# Shaping a minibinder against a cupin domain

The starting design is a 94-residue minibinder that rests, mainly through its second helix, against loops of a cupin type-2 domain-containing protein from Gammaproteobacteria.

Starting binder: SEEELAEEYGIEVEDIELEKNGNVITVTITLRSKDPNKKLGESLSFVYIAEYLMDEALEEKGLDNYYTESPKTIKNPDGTLTYIYVLRKKEEEQ

Target: MIRFLTFTFLAVSISANAATSTDLVKSTTTWDGHKLPPYSLVQPEVTIKEIIIEPGEKLPWHQHPVINAGVLISGELTVHTEEKSLNMKAGDSLVELVNTSHYGENTGKVPAKIIVFYLSEKNQKVTVLDK

Structure prediction before any mutation:
């Protein structure tokens, strides 16, 4: 009389999430296609702004004298120049214009929240109003 | 002009004061929204216009080479916003 021994192998699967990295933007040009200007800094200063633009709000025409980049966290935002527009949705990023007049507009129905990073000289204005 | 600011951005200039005390300048700017449906302090336009008016006030007095940090912002009971800039003269290099 032969006895069969059956082993049931119970595999326990443990899922682990590894760290990931994704470039939201990597560019030597602004969103409108102009090459970023080289510059040097004696005493660098970093500014990170949280900017909230209300539904239907248009910001004044302005410029940035420094390299700046941002990520739209929520809502909708349209960036206008004299010649072009960029439509942003939540999750979108941009390399913003340098020394070029533009303004943002929220044509949506909810607040637009954008995080913007600036690298400047110490005490340098990062935003200069045109009008 | 103040009329142009009010028409284009819906912002009325209530007051601009500049006081110089040695190497320190204080610029005080009080703004009102002309649009009664806008909540006070919700528009970044107020900040941008206040900085523009501060720069114009300094330029009118021939005052250059000054820097400021973020202004103190006051919401007044009468529905106005007051921005207080404290400016110090930049250090001369070399």
């Amino acid at each position: 009389m032969i006895r069969f021994l059956t082993f049931t192998f119970l595999a326990v699967s443990i899922s682990a999430n590894a760290a990931t990295s994704t470039d939201l933007v990597k560019s030597t040009t602004t969103w409108d296609g102009h090459k970023l200007p080289p510059y040097s800094l004696v005493q660098p200063e970093v500014t990170i702004k949280e900017i909230i633009i209300e539904p239907g709000e248009k910001l004044p025409w302005h410029q940035h004298p420094v390299i700046n980049a941002g990520v739209l966290i929520s809502g909708e935002l349209t960036v206008h120049t004299e010649e072009k527009s960029l439509n942003m949705k939540a999750g979108d990023s941009l390399v913003e214009l340098v020394n070029t007049s533009h303004y943002g507009e929220n044509t949506g129905k909810v607040p637009a929240k954008i995080i913007v990073f600036y690298l400047s000289e110490k005490n340098q204005k990062v935003t200069v109003l045109d009008k | 002009s103040e009329e142009e600011l009010a028409e284009e951005y819906g912002i009325e200039v209530e007051d601009i004061e500049l006081e110089k005390n040695g190497n320190v300048i204080t610029v005080t700017i009080t703004l009102r929204s002309k649009d009664p449906n806008k909540k006070l302090g919700e528009s970044l336009s107020f900040v941008y216009i206040a900085e523009y008016l501060m720069d114009e006030a300094l330029e009118e007095k021939g005052l250059d080479n000054y820097y400021t940090e973020s202004p103190k912002t006051i919401k007044n009971p009468d529905g106005t916003l007051t921005y207080i800039y404290v400016l110090r003269k930049k250090e001369e290099e070399q």

The binder's Tyr9, Leu44, Ser45 and Tyr48 gather around target Leu59 and Pro60, while its Tyr52, Asp55 and Tyr67 meet the target's C-terminal stretch. All structures and outcomes here come from computation, not experiment.

Substitutions always refer to the binder. Each variant is built on and compared with the template, the best design so far.

## Helix 2 and the target loop around Leu59

Variant 1. What does Y9W/L44I/P71S do? Tyr9 rests on target Pro60, Leu44 contacts target Leu59 and makes a backbone hydrogen bond to target Glu57, and Pro71 has no lasting contact.

Result: The variant is expected to enhance affinity and becomes the template. Trp9 spans target Lys58, Leu59 and Pro60, while Ile44 meets target Ile51 and Leu59. Broader nonpolar packing may explain the gain, though no substitution is tested alone.

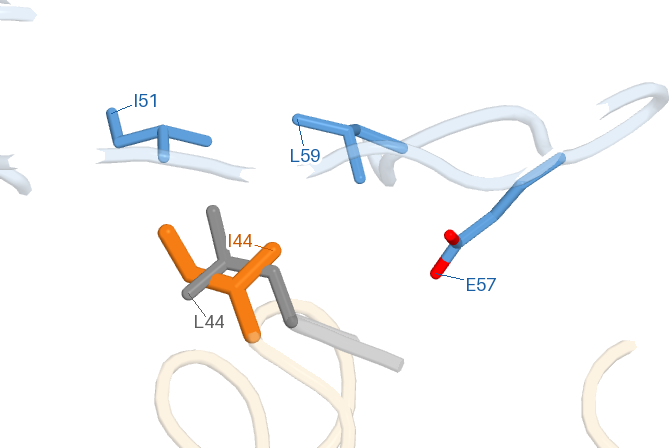
L44I beside target Ile51, Glu57 and Leu59, with the old side chain gray, the new one orange and target residues blue. Throughout, dashed lines are the polar contacts of just the one model drawn; the text follows the consensus of the predictions, so the two can differ.

Variant 2. Ile44 sits against target Ile51 and Leu59, and binder Leu53 has no steady partner. How does I44K/L53I fare?

Result: Affinity is expected to rise, making this the template. Lys44 only grazes target Lys58, but the binder shifts: Ser43 and Ser45 form backbone hydrogen bonds with that lysine's backbone, and Leu5 reaches target Leu129. These gains may outweigh the losses, which include Ser43's bond to target Glu57.

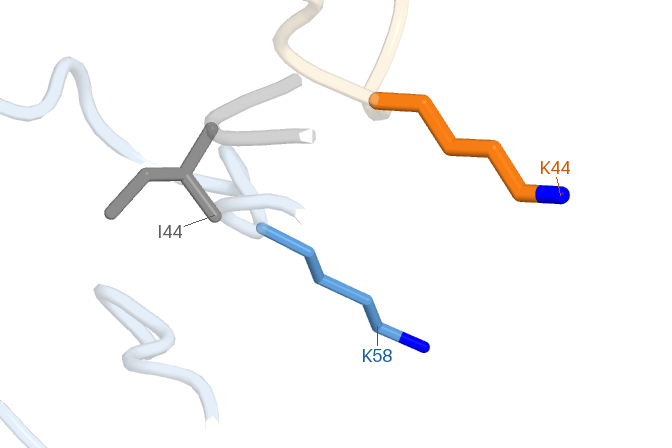
I44K near target Lys58, with the old binder laid onto the new pose.

Variant 3. What follows from T26I/K44I/V47A? Thr26 has no regular contact, while Lys44 and Val47 brush target Lys58 and Leu59, respectively.

Result: The trio is expected to reduce affinity greatly, and no reliable pose emerges. Alanine may leave a gap beside helix 2, but valine's faint contact does not explain so large a loss.

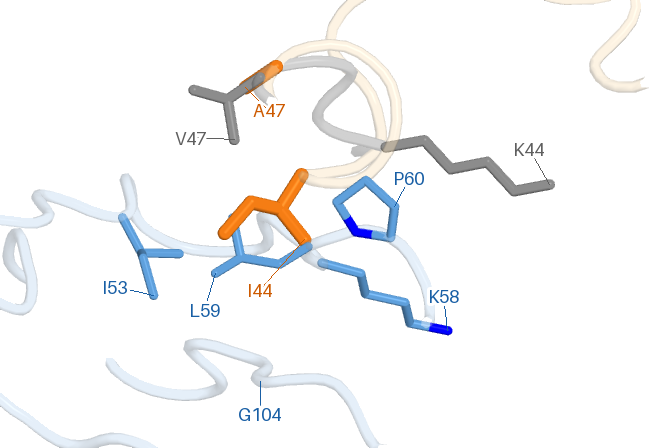
K44I/V47A overlaid on the earlier pose, near target Lys58, Leu59 and Pro60.

Variant 4. Ser45 lies along target residues 57–59, Tyr48 touches target Leu59, Pro60, His62, Thr127 and Leu129, and Lys90 pairs with target Glu45. What comes of S45D/Y48A/K90R?

Result: A large reduction in affinity is expected, with the binder's placement uncertain. Alanine removes a ring spanning two target segments, and aspartate may repel target Glu57. Either could contribute.

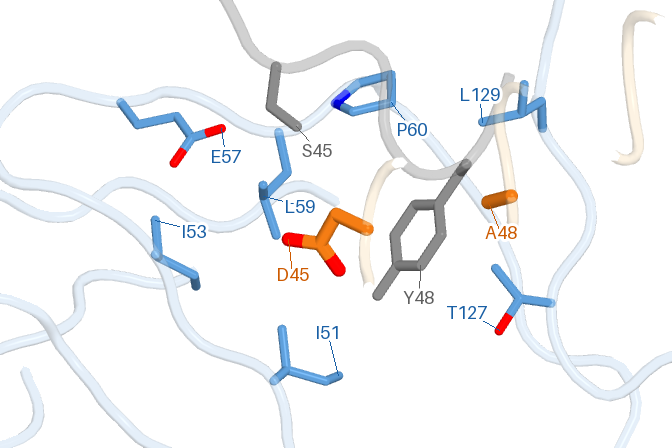
Y48A/S45D among target residues including Glu57, Leu59, Pro60, Thr127 and Leu129.

Variant 5. What about Y48S/D64S/K90E? Tyr48 and Lys90 have the contacts just described, and Asp64 skims target Asn123.

Result: This is also expected to reduce affinity sharply, without a dependable pose. Serine probably cannot replace the ring's packing, although Glu90 could also repel target Glu45.

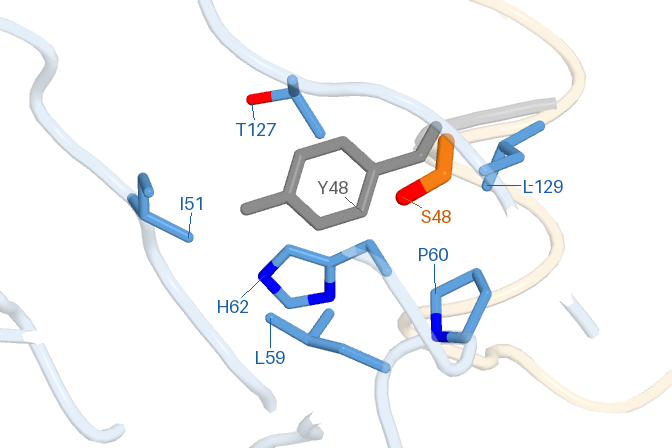
Y48S on the earlier pose, near target Leu59, Pro60, His62, Thr127 and Leu129.

Variant 6. Lys44 and Val47 lightly touch target Lys58 and Leu59. What does K44I/V47A do with Thr26 unchanged?

Result: Expected affinity falls steeply, and the binder cannot be placed with confidence. T26I is therefore unnecessary for the loss, but the other two substitutions remain entangled.

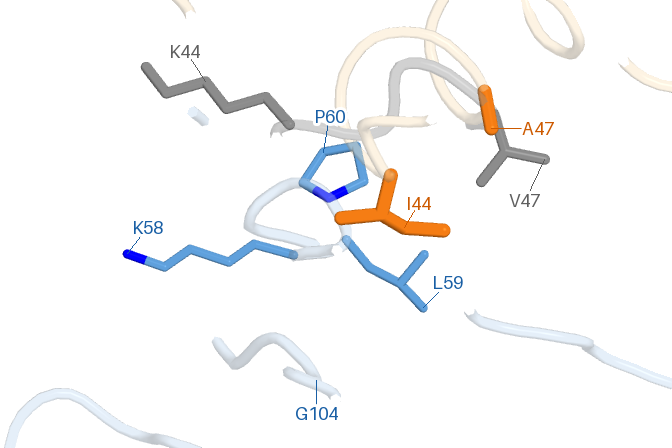
K44I/V47A on the earlier pose, beside target Lys58, Leu59, Pro60 and Gly104.

Variant 7. How does A6L/K44I/L63F compare? Lys44 grazes target Lys58, while Ala6 and Leu63 make no consistent target contact.

Result: These substitutions are expected to enhance affinity and enter the template. The pose shifts, giving up the backbone bonds to target Lys58, which instead forms a salt bridge with binder Glu8. Ile44 regains target Ile51 and Leu59, Trp9 regains target Leu59, and Ser43 again bonds to target Glu57.

Ile44 is thus acceptable here, which casts suspicion on V47A in the earlier losses. However, Leu6 and Phe63, still without steady target contacts, may alter the binder's own packing and hence what suits position 44.

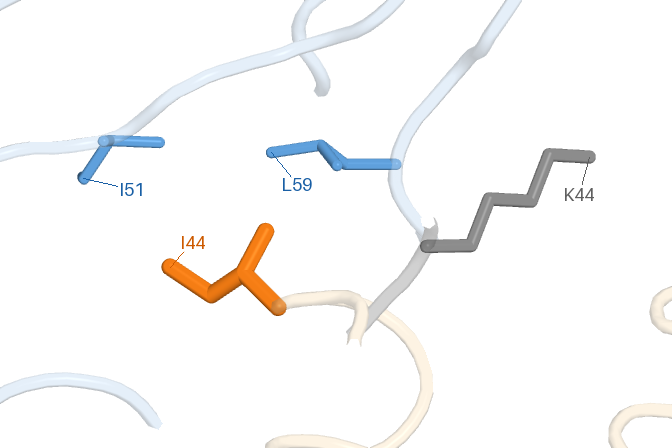
K44I against target Ile51 and Leu59, with the old binder laid onto the new pose.

Variant 8. Trp9 covers target Leu59 and Pro60, and Ile44 meets target Ile51 and Leu59. What happens when W9Y/I44L restores the starting residues?

Result: The reversal is expected to reduce affinity. Leu44 keeps the same partners, whereas Tyr9 keeps target Pro60 but trades target Leu59 for a hydrogen bond to the backbone of target Lys58. Tryptophan's broader ring may be worth more than that bond, though leucine's shape could also matter.

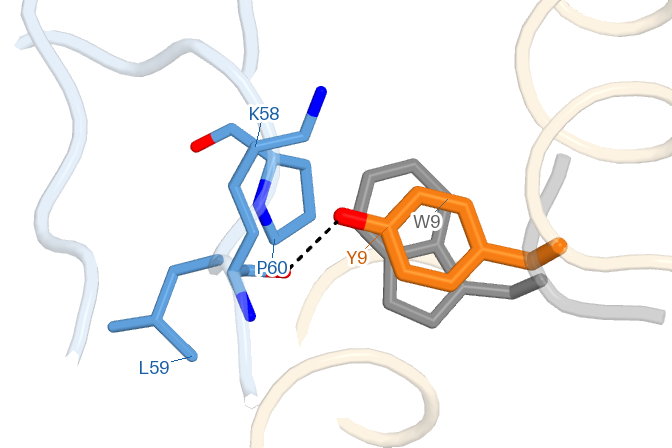
W9Y beside target Lys58, Leu59 and Pro60.

Variant 9. What is the effect of E4Q/S43M/M54Y? Glu4 has no steady partner, Ser43 hydrogen-bonds to target Glu57, and Met54 just reaches target Lys125.

Result: Much lower affinity is expected. None of the new residues holds a target contact. Methionine cannot supply serine's hydroxyl, a plausible cost, and bulky Tyr54 may disturb the binder.

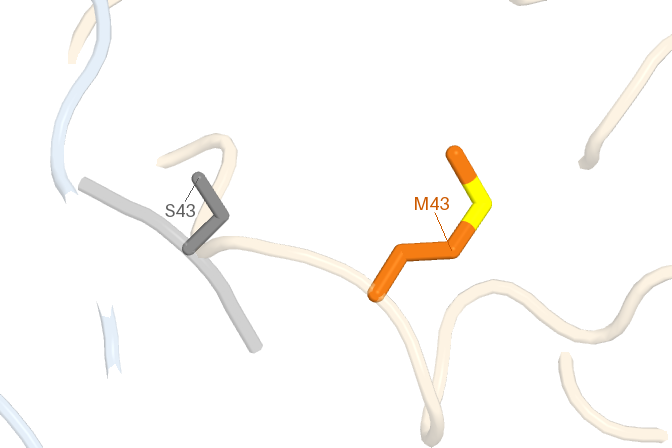
S43M, with the old binder laid onto the new pose and no target residue near enough to draw.

Variant 10. Ile44 contacts target Ile51 and Leu59, Ile49 brushes target Pro60 and Leu129, and Glu56 skims target Lys131. Where does I44M/I49L/E56D lead?

Result: It is expected to reduce affinity substantially, despite a salt bridge from Asp56 to target Lys131. Met44 misses target Ile51, and Leu49 grazes only target Leu129. Binder Glu8, Trp9 and Ser45 also lose contacts, suggesting a poorer fit around the loop.

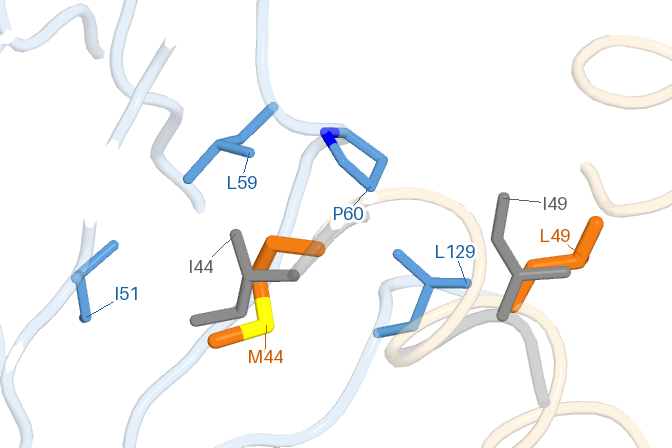
I44M/I49L with target Ile51, Leu59, Pro60 and Leu129.

## Polar positions near target Glu57 and Lys125

Variant 11. What does S43T/E51K/D55I bring? Ser43 bonds to target Glu57, Glu51 lightly touches target Thr127, and Asp55 forms a salt bridge with target Lys125.

Result: Affinity is expected to drop sharply, and no pose is trustworthy. Removing two acidic groups and adding a positive charge probably suits target Lys125 poorly, though threonine's share is unknown.

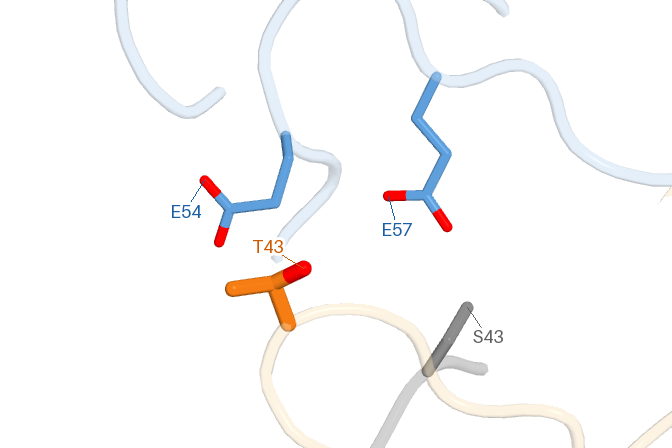
S43T on the earlier pose, near target Glu54 and Glu57.

Variant 12. With Glu4 lacking a steady partner and Glu51 skimming target Thr127, how does E4D/E51Q turn out?

Result: Expected affinity is essentially unchanged, so the template stays. Gln51 lies against target Lys125 and hydrogen-bonds to the backbone of target Thr127. These contacts may merely offset lost charge or interactions with water.

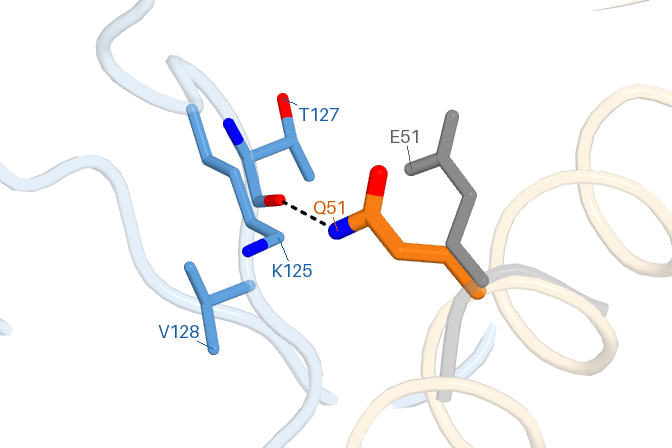
E51Q beside target Lys125, Thr127 and Val128.

## Packing around target Pro60, Leu129 and Asn123

Variant 13. Glu8 pairs with target Lys58, and Tyr52 rests on target Leu129. What does E8M/Y52W do?

Result: The pair is expected to reduce affinity greatly. Trp52 keeps target Leu129, but binder Leu5 loses it, and Met8 makes no lasting contact. The missing salt bridge, crowding by the larger ring, or both may be responsible.

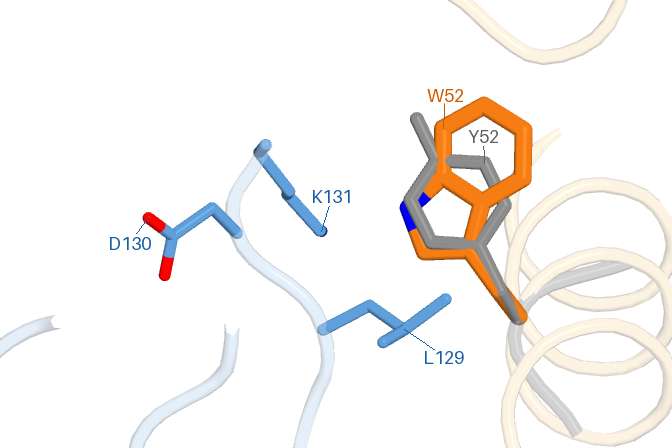
Y52W near target Leu129, Asp130 and Lys131.

Variant 14. How does W9L/S43T/Y52F fare? Trp9 covers target Leu59 and Pro60, Ser43 bonds to target Glu57, and Tyr52 touches target Leu129.

Result: A steep loss of affinity is expected. Thr43 and Phe52 preserve their positions' contacts, the latter adding target Lys131. Leu9, however, loses hold of the loop, and Glu8's salt bridge disappears, making W9L the likeliest cause.

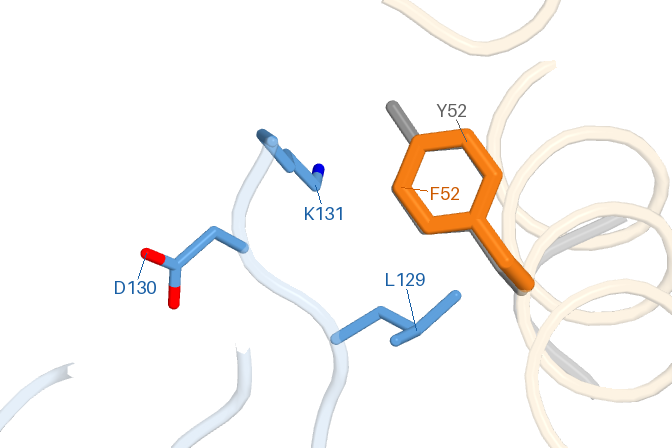
Y52F near target Leu129, Asp130 and Lys131.

Variant 15. Trp9 lies over target Leu59 and Pro60, Met54 grazes target Lys125, and Tyr67 leans on target Asn123. What follows from W9D/M54H/Y67I?

Result: This combination is expected to reduce affinity severely and leaves the pose unresolved. A small, charged aspartate seems ill suited to the nonpolar patch that tryptophan covers, though the other substitutions may contribute.

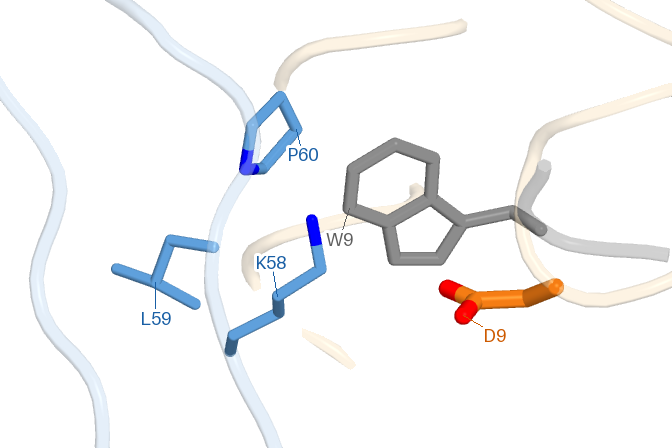
W9D on the earlier pose, beside target Lys58, Leu59 and Pro60.

Variant 16. What comes of L5H/S45N/I49D? Leu5 contacts target Leu129, Ser45 contacts target Pro60, and Ile49 brushes both.

Result: Expected affinity is far lower, with no convincing placement. Polar or charged groups replacing Leu5 and Ile49 may be costly to bury, and Asn45 may crowd the loop.

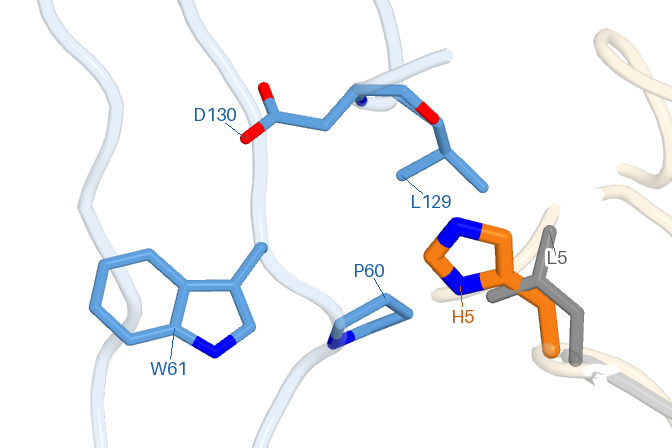
L5H on the earlier pose, near target Pro60, Trp61, Leu129 and Asp130.

Variant 17. Glu51 skims target Thr127, Asp55 pairs with target Lys125, and Tyr67 meets target Asn123. What does E51L/D55N/Y67F do?

Result: It is expected to reduce affinity heavily, and the pose is uncertain. Since variant 12 tolerates a neutral residue at position 51, losing Asp55's charge is a plausible cause. Nonpolar Leu51 and the missing hydroxyl at position 67 cannot be excluded.

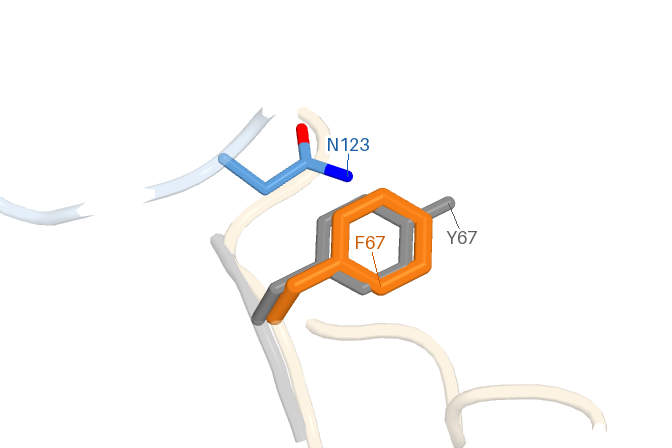
Y67F on the earlier pose, next to target Asn123.

## The interface as a whole

The best design is variant 7, carrying A6L/Y9W/L44I/L53I/L63F/P71S relative to the start. Together, these substitutions are expected to enhance affinity greatly, and the modelled interface is confident.

Final binder: SEEELLEEWGIEVEDIELEKNGNVITVTITLRSKDPNKKLGESISFVYIAEYIMDEALEEKGFDNYYTESSKTIKNPDGTLTYIYVLRKKEEEQ

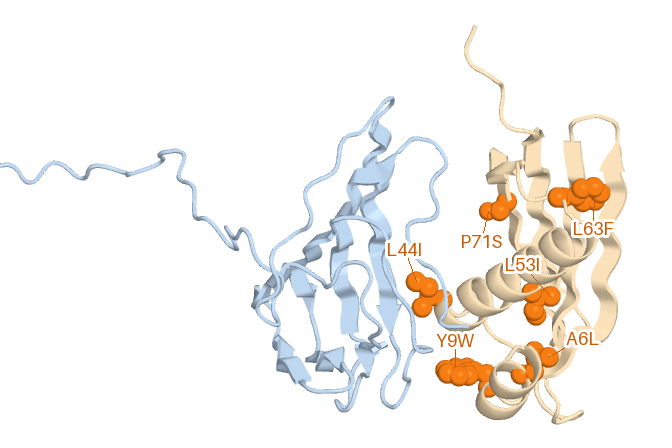
The final complex, with the target pale blue, the binder pale orange and side chains that differ from the start as orange spheres.

The predictions favor nonpolar packing at the center: a broad tryptophan ring at binder position 9 over target Leu59 and Pro60, and, in this pose, isoleucine at 44 against target Ile51 and Leu59. The binder's Leu5, Tyr48 and Tyr52 cluster on target Leu129, while its small Ser45 fits beside target Pro60 and its Tyr67 rests on target Asn123. Around this center, they favor acidic residues at 8 and 55 facing target Lys58 and Lys125, and a hydroxyl at 43 for target Glu57.

Because substitutions come in groups, each preference is an inference. The predictions argue against shrinking binder positions 9, 47 or 48, making 5 and 49 polar, or giving up the salt bridges at 8 and 55.